Designing a minibinder against thymidylate kinase

An arginine stands out from a helix of the target, a thymidylate kinase from Chloroflexota. The starting minibinder holds it with loop backbone and a glutamate, and lays two helices over the neighboring surface. All structures and binding outcomes here are computational estimates, and none has been measured.

Target sequence: MSLFLSIEGGDGVGKSTQAALLMARLRAASVDALLVHEPGGTEIGEEIRRLVKGDVPRSPMSELFLFEAARAQLVQDVIRPALDAGRVVVTDRYADSSIAYQSFGRGVDIANVRALNQAATAGLTPDATILLDISPERALSRVNGDDGSVGRSDEPDQTRFEQEPLEFHQRVARGFNALASQEPGRWFVVDASTPPEGVADKVWSIVSNLLVLRGIGSNA

Starting binder: QERTRLSKKDLSESEREEFAWLFQDAWFDDGNPEELLELLKLIAKILGGDEDFDDFFDEFLFGDDDDPDDEDFRDFFDDFFDLLAQ

Co-folded model of the target and the binder:
């Protein structure tokens, strides 16, 4: 029995940190797990990642097509084969990110985003989605250093979305919350305002329960 | 029981690449040096390690004036997991 997990959340919520801690715990439990990231994980996906992180101007629809193209390749060549082989797959962002960012954030018609997601994923939906939930005001404060933490510098690799005003991030957060409310059986909302180890413990509690339900892992 | 014979610290090449990617992403998206060091310590703790990584991380952070690229992160995590597996 395989398990397909996605981790979602706005910018600055600590998603990569939590994905790394989850992968370490899956390894410690002897679970055969694969991490994928978007855009990326395939040759074309990595090229698309370079484009979307760069300064090339693009319309919201062009941005959406780029993410969806990378997703289509990743699903076909990496995610579905890994799930078919019985592996646990963890994706750092997935189709729900496009609804939150391109529809709620950028204003693209949600029906268009849903149609493109359906095409790109070939209907492949996560068994569970973990939403790392923190207010956009607090997440942005972490990125800028306003809460006493060391803020991010003018790094060349800073994401284009992190440069958007607070109002954009508020729309994205509303998008994730709306999605979670619409599918409470799939979404697990985790308060990400606490220190990383505590957040990771809550994430692991969710994931370890799912592993038990699926009969996956060190249950000899 | 083949799976239970594998060491928690004996990560495959692809697993090491996954951690390197996540760490690189955290480095540029979320992290500052102190938060990234705490992430390494938590990874090591979860995998059963007890090594002190402060000097190891400082060498990566300040051992070269250039910003790290993809290969630098991969090399760092190869060394990290080699050290953890000792």
């Amino acid at each position: 029995m395989s398990l397909f997990l996605s981790i979602e959340g706005g910018d600055g919520v600590g998603k990569s940190t939590q994905a790394a801690l989850l992968m370490a715990r899956l390894r410690a439990a002897s679970v055969d797990a694969l991490l994928v990231h978007e855009p990326g994980g395939t040759e074309i996906g990595e090229e698309i990642r370079r484009l979307v992180k760069g300064d090339v101007p693009r319309s919201p629809m062009s941005e959406l097509f780029l993410f969806e193209a990378a997703r289509a390749q990743l699903v076909q060549d990496v995610i579905r084969p890994a799930l078919d082989a019985g592996r646990v797959v963890v994706t750092d962002r997935y189709a729900d990110s496009s609804i939150a960012y391109q529809s709620f954030g950028r204003g693209v018609d949600i029906a268009n985003v849903r149609a493109l997601n359906q095409a790109a994923t070939a209907g492949l939906t996560p068994d569970a989605t973990i939403l790392l939930d923190i207010s956009p005001e607090r997440a942005l404060s972490r990125v800028n250093g306003d809460d006493g933490s060391v803020g991010r510098s003018d790094e060349p690799d800073q994401t284009r979305f992190e440069q958007e005003p607070l109002e954009f991030h508020q729309r994205v957060a509303r998008g994730f919350n709306a999605l979670a409310s619409q599918e409470p059986g799939r979404w697990f909302v985790v308060d990400a305002s606490t220190p990383p180890e505590g957040v990771a413990d809550k994430v692991w509690s969710i994931v370890s329960n799912l592993l038990v339900l699926r009969g996956i892992g060190s249950n000899a | 029981q083949e799976r239970t014979r594998l060491s928690k610290k004996d990560l495959s090449e692809s697993e090491r690449e996954e951690f390197a990617w996540l760490f690189q992403d955290a480095w540029f998206d979320d992290g500052n040096p102190e938060e990234l060091l705490e992430l390494l310590k938590l990874i090591a703790k979860i995998l059963g390690g007890d090594e002190d990584f402060d000097d190891f991380f400082d060498e990566f952070l300040f051992g070269d004036d250039d910003d790290p690229d993809d290969e630098d992160f991969r090399d760092f995590f190869d060394d990290f997991f080699d050290l953890l597996a000792q």

That arginine is target Arg27. Each step mutates the binder and is compared with the parent sequence, the best design so far.

Problem: Binder loop residue Asp67 lies near the like charge of target Glu155. What does p.Asp67Lys do?

Solution: It is predicted to bind worse. The repulsion goes, but the lysine only grazes target Arg152, also positive, so it seems to gain no useful partner.

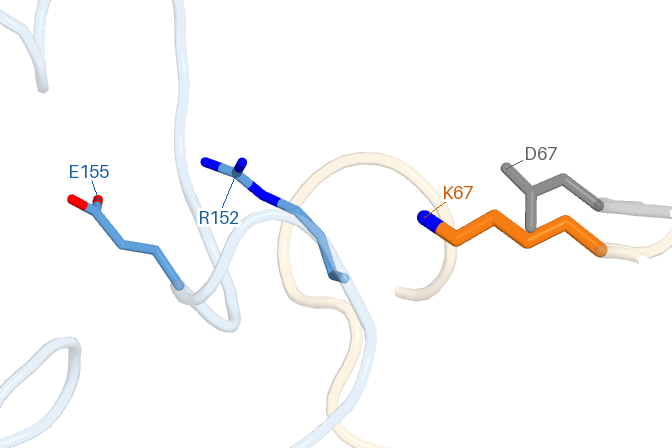
Binder p.Asp67Lys near target Arg152 and Glu155, with the old side chain gray, the new one orange and target residues blue. Here and below, any dashes link polar atoms that lie close in one sampled model; the text follows the consensus of the predictions, so the two can differ.

Problem: Phe19 in the binder's first helix covers target Ala20, Met23 and Ala24; Leu42 in its second rests on target Leu21 and Glu197. How do p.Phe19Leu and p.Leu42Met fare together?

Solution: The pair ranks worse. Methionine keeps both partners, but the smaller leucine reaches only Ala20, and binder Asp25 loses target Ser16. Reduced hydrophobic coverage is a plausible cause.

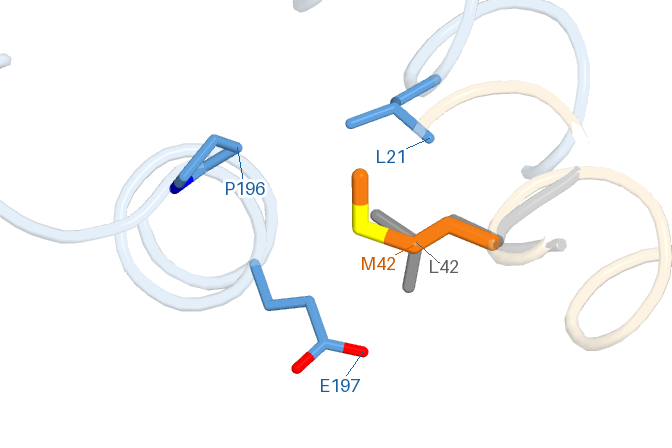
Binder p.Leu42Met beside target Leu21, Pro196 and Glu197.

Problem: Binder Asp10 and Asp29 make backbone hydrogen bonds to target Arg27 and Arg152, respectively, and Asp29 sits near target Glu162. What follows from p.Asp10Pro with p.Asp29Glu?

Solution: They are expected to hurt. Proline keeps its bond and glutamate forms a salt bridge with target Lys53, but binder residues 28 and 29 both lose their bonds to Arg152, which may outweigh the gain.

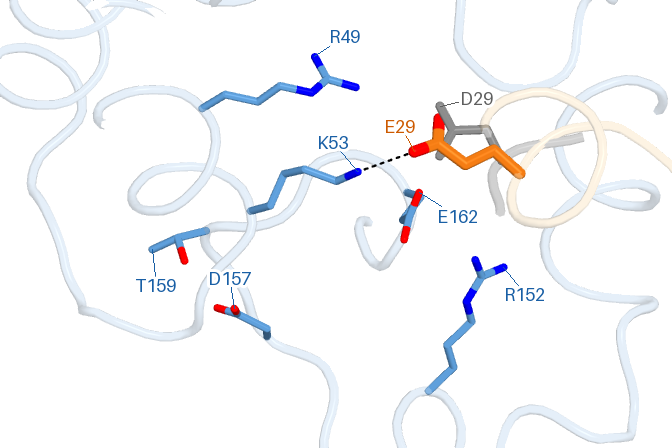
Binder p.Asp29Glu with target Lys53, Arg152 and Glu162.

Problem: Binder Trp21 packs against target His37 and Arg49, hydrogen bonding to the histidine. Binder Gln24 has no steady contact, and Ile43 skims target Ala20, Leu21 and Ala24. What about p.Trp21Tyr, p.Gln24Leu and p.Ile43Val?

Solution: This variant is predicted to bind better and becomes the parent sequence. Tyrosine keeps the packing and hydrogen bonds to Arg49 instead, while leucine and valine make little or no contact. The new bond may help, but the three contributions cannot be separated.

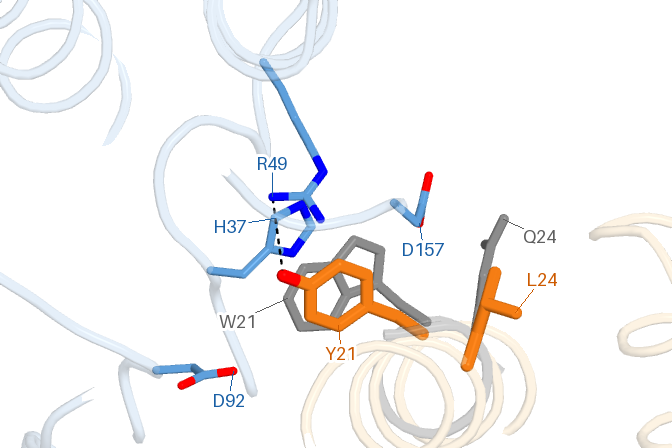
Binder p.Trp21Tyr and p.Gln24Leu with target His37, Arg49, Asp92 and Asp157.

Problem: Binder Leu22 nestles against target Ser16, Ala19, Ala20 and Leu35. Binder Asp25 hydrogen bonds to Ser16, and Asp30 brushes target Thr17, Arg142 and nearby residues. How do p.Leu22Gln, p.Asp25Trp and p.Asp30Glu perform?

Solution: They rank far worse, and no reliable complex emerges. A polar amide on a largely hydrophobic patch, or a bulky ring among charges, could each be responsible.

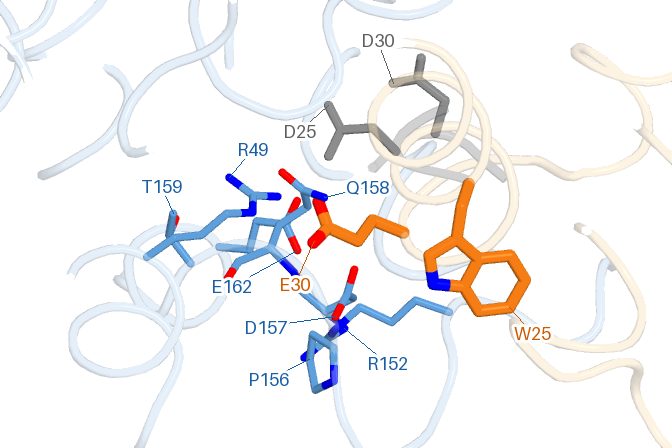
Binder p.Asp25Trp and p.Asp30Glu near target Arg49, Arg152 and Glu162.

Problem: Binder Phe28 now only grazes target Arg152, Ser153, Glu155 and Glu162, while Leu42 still meets target Leu21 and Glu197. What happens with p.Phe28Lys and p.Leu42Met?

Solution: The combination is predicted to boost binding, and both mutations are kept. The contacts do not explain why: lysine approaches the like charge of target Lys53, methionine keeps the same partners, and binder Lys45 loses its salt bridge to Glu197.

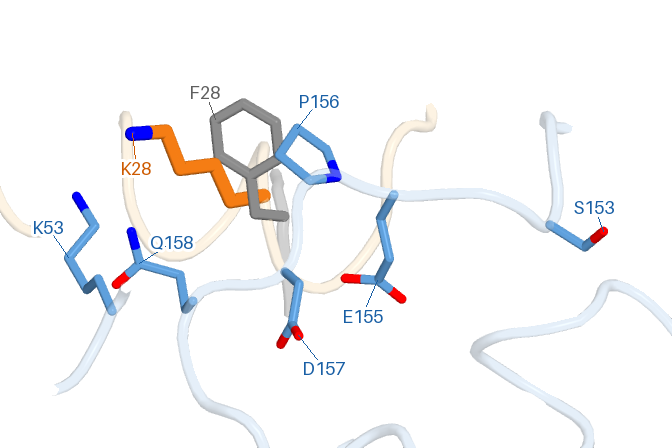
Binder p.Phe28Lys near target Lys53, Ser153 and Glu155.

Problem: Binder Asp25 hydrogen bonds to target Ser16 but lies close to target Asp92, another acid. What is the effect of p.Asp25Glu?

Solution: It is predicted to be advantageous and joins the parent sequence. Glutamate gives up Ser16 and forms salt bridges with target Arg49 and Lys53. The extra methylene apparently carries the charge away from Asp92 and within reach of both bases.

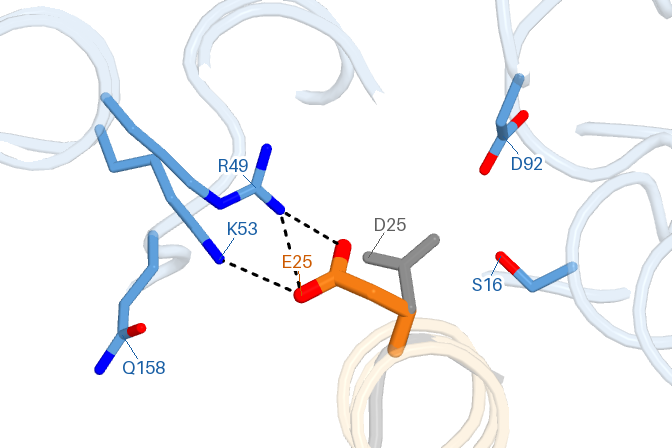
Binder p.Asp25Glu among target Ser16, Arg49, Lys53 and Asp92.

Problem: In the binder's first helix, Glu15 forms a salt bridge with target Arg27; in its second, Met42 lies on target Leu21 and Glu197. Where do p.Glu15Leu and p.Met42Lys lead?

Solution: The design ranks worse. Leucine touches Arg27 but cannot pair with its charge, and lysine makes only glancing contact, even with Glu197. Either loss could matter.

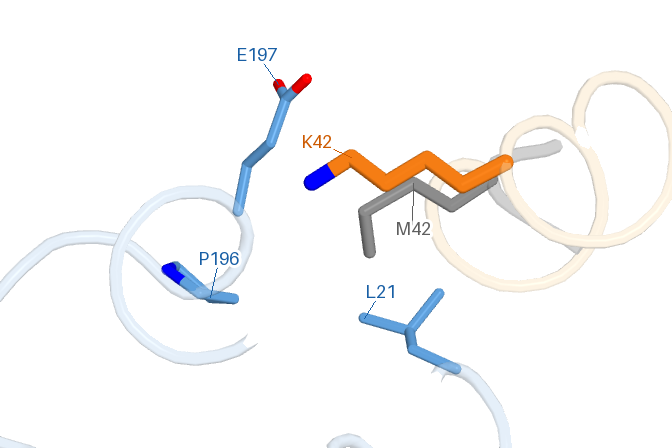
Binder p.Met42Lys beside target Leu21, Pro196 and Glu197.

Problem: Binder Glu18 rests on target Leu35, in a strand, and hydrogen bonds to its backbone. What does p.Glu18Lys change?

Solution: It is predicted to diminish binding greatly. The packing survives but the hydrogen bond disappears. A carboxylate can accept a bond from a backbone NH, whereas lysine's ammonium cannot, which probably explains the drop.

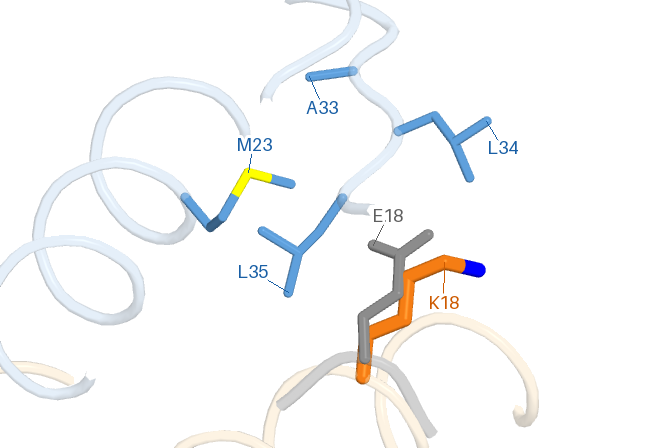
Binder p.Glu18Lys beside target Ala33, Leu34 and Leu35.

Problem: Binder Glu15 pairs with target Arg27, binder Leu47 packs against target Ala24 and Arg27, and binder Ala26 skims target Ser16 and Thr17. What comes of p.Glu15Pro, p.Ala26Ser and p.Leu47Ala?

Solution: Together they are predicted to be very damaging, leaving the binder's placement uncertain. Proline removes the charge and may disturb the first helix, while alanine shortens a hydrophobic contact. No single culprit can be named.

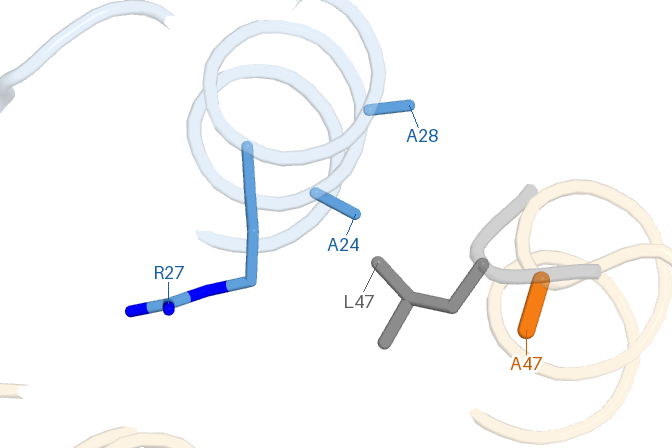
Binder p.Leu47Ala facing target Ala24, Arg27 and Ala28.

Problem: Binder loop residue Leu11 lightly touches target Arg27, beside the salt bridge from binder Glu15. How does p.Leu11His fare with p.Glu15Leu?

Solution: The pair ranks far worse. Histidine settles against target Asp32, the salt bridge goes, and binder Ser7 and Asp10 lose their backbone bonds to Arg27. Those bonds survived the earlier p.Glu15Leu variant, suggesting that histidine helps displace the loop.

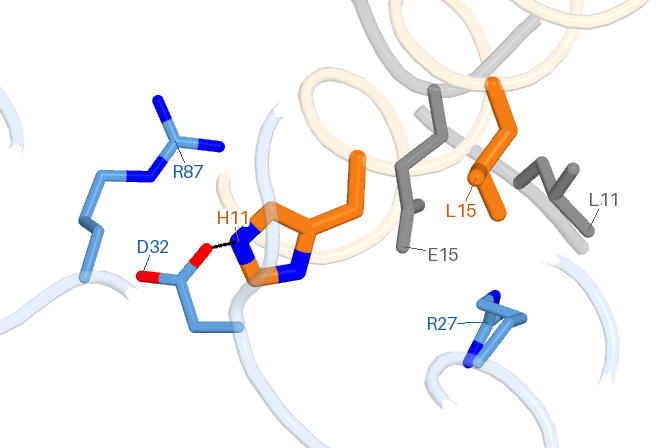
Binder p.Leu11His and p.Glu15Leu with target Arg27, Asp32 and Arg87.

Problem: Binder Ser7 and Lys8 offer backbone hydrogen bonds to target Arg27, which binder Glu15 also holds, and Lys8 touches target Ala28. What do p.Ser7Arg, p.Lys8Arg and p.Glu15Gly do?

Solution: Predicted binding is worse. The new Arg8 packs against Arg27 and Ala28, but both backbone bonds and the salt bridge vanish. The target arginine probably misses these oxygen partners.

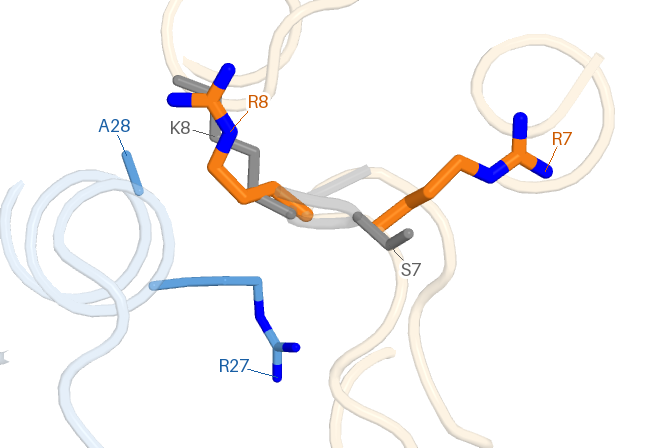
Binder p.Ser7Arg and p.Lys8Arg near target Arg27 and Ala28.

Problem: Ala26, in the binder's first helix, only brushes target Ser16 and Thr17. What results from p.Ala26His?

Solution: It is predicted to be tolerated, ranking about level, so alanine stays. Histidine hydrogen bonds to Thr17 and, through its backbone, to Ser16. These gains may merely repay the cost of taking polar groups out of water.

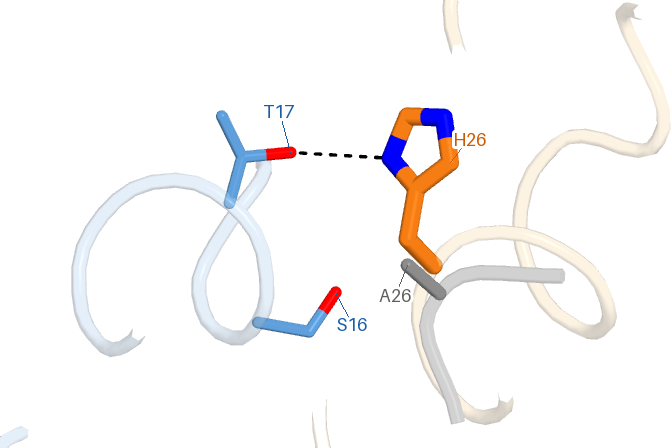
Binder p.Ala26His beside target Ser16 and Thr17.

Problem: With binder Ala26 still skimming target Ser16 and Thr17, how does p.Ala26Tyr compare?

Solution: This one is expected to hurt. Tyrosine makes only slight contact with the same residues, so it seems to add bulk without histidine's compensating hydrogen bonds.

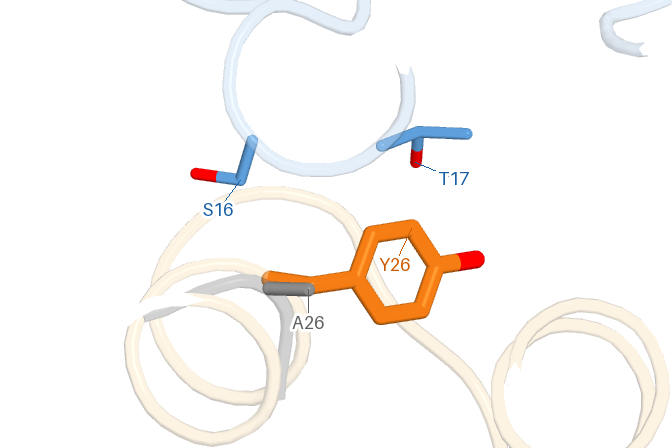
Binder p.Ala26Tyr beside target Ser16 and Thr17.

Problem: Binder Phe19 covers target Ala20, Met23 and Ala24, and binder Glu25 bridges target Arg49 and Lys53. What is the outcome of p.Phe19Ser with p.Glu25Ile?

Solution: The variant ranks far worse and yields no dependable binding arrangement. Serine is too small and polar to cover that patch, and isoleucine cannot form salt bridges, so both may contribute.

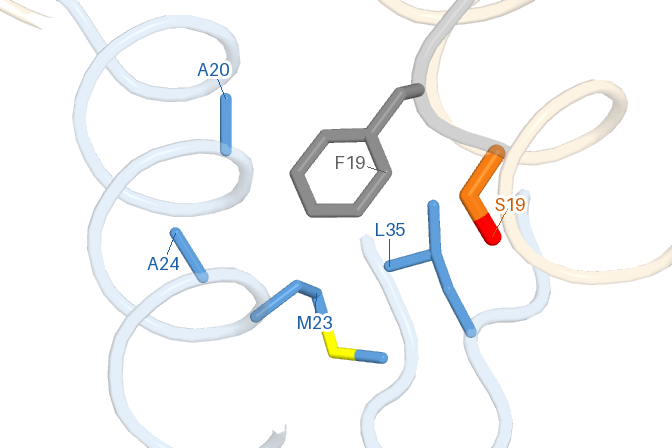
Binder p.Phe19Ser facing target Ala20, Met23, Ala24 and Leu35.

Problem: Binder Tyr21 lies against target His37 and Arg49 and hydrogen bonds to the arginine. What does p.Tyr21His bring?

Solution: It is predicted to bind worse. Histidine retains His37 but loses Arg49, probably because it lacks the reach of tyrosine or the original tryptophan.

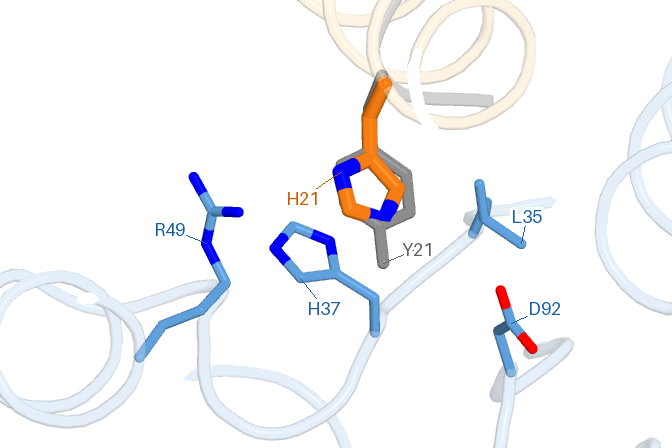
Binder p.Tyr21His with target Leu35, His37, Arg49 and Asp92.

The best design carries p.Trp21Tyr, p.Gln24Leu, p.Asp25Glu, p.Phe28Lys, p.Leu42Met and p.Ile43Val. It is predicted to bind far better than the start, with a confidently modelled interface.

Final binder: QERTRLSKKDLSESEREEFAYLFLEAWKDDGNPEELLELLKMVAKILGGDEDFDDFFDEFLFGDDDDPDDEDFRDFFDDFFDLLAQ

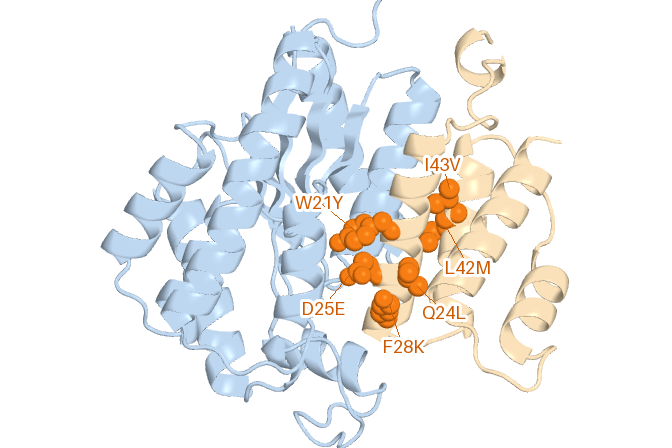
The final complex, with the target pale blue, the binder pale orange and side chains that differ from the start as orange spheres.

For this target, the predictions favor well-placed acids along the binder's first helix: Glu18 for the backbone of target Leu35, and Glu25 for target Arg49 and Lys53, each supported by a single mutation. They also favor keeping binder Glu15 and the loop backbone at positions 7, 8 and 10 around target Arg27, though these were only changed in combinations. Binder position 21 suits a long aromatic side chain, such as tyrosine, that reaches both target His37 and Arg49.

Between these polar anchors, the models favor hydrophobic cover from binder Phe19, Leu22, Leu39, Met42, Ile46 and Leu47 over the target helix bearing Ala20, Leu21 and Ala24. They argue against shrinking that cover or making it polar, reversing the charge at binder positions 18 or 67, and placing tyrosine at 26, where alanine is enough.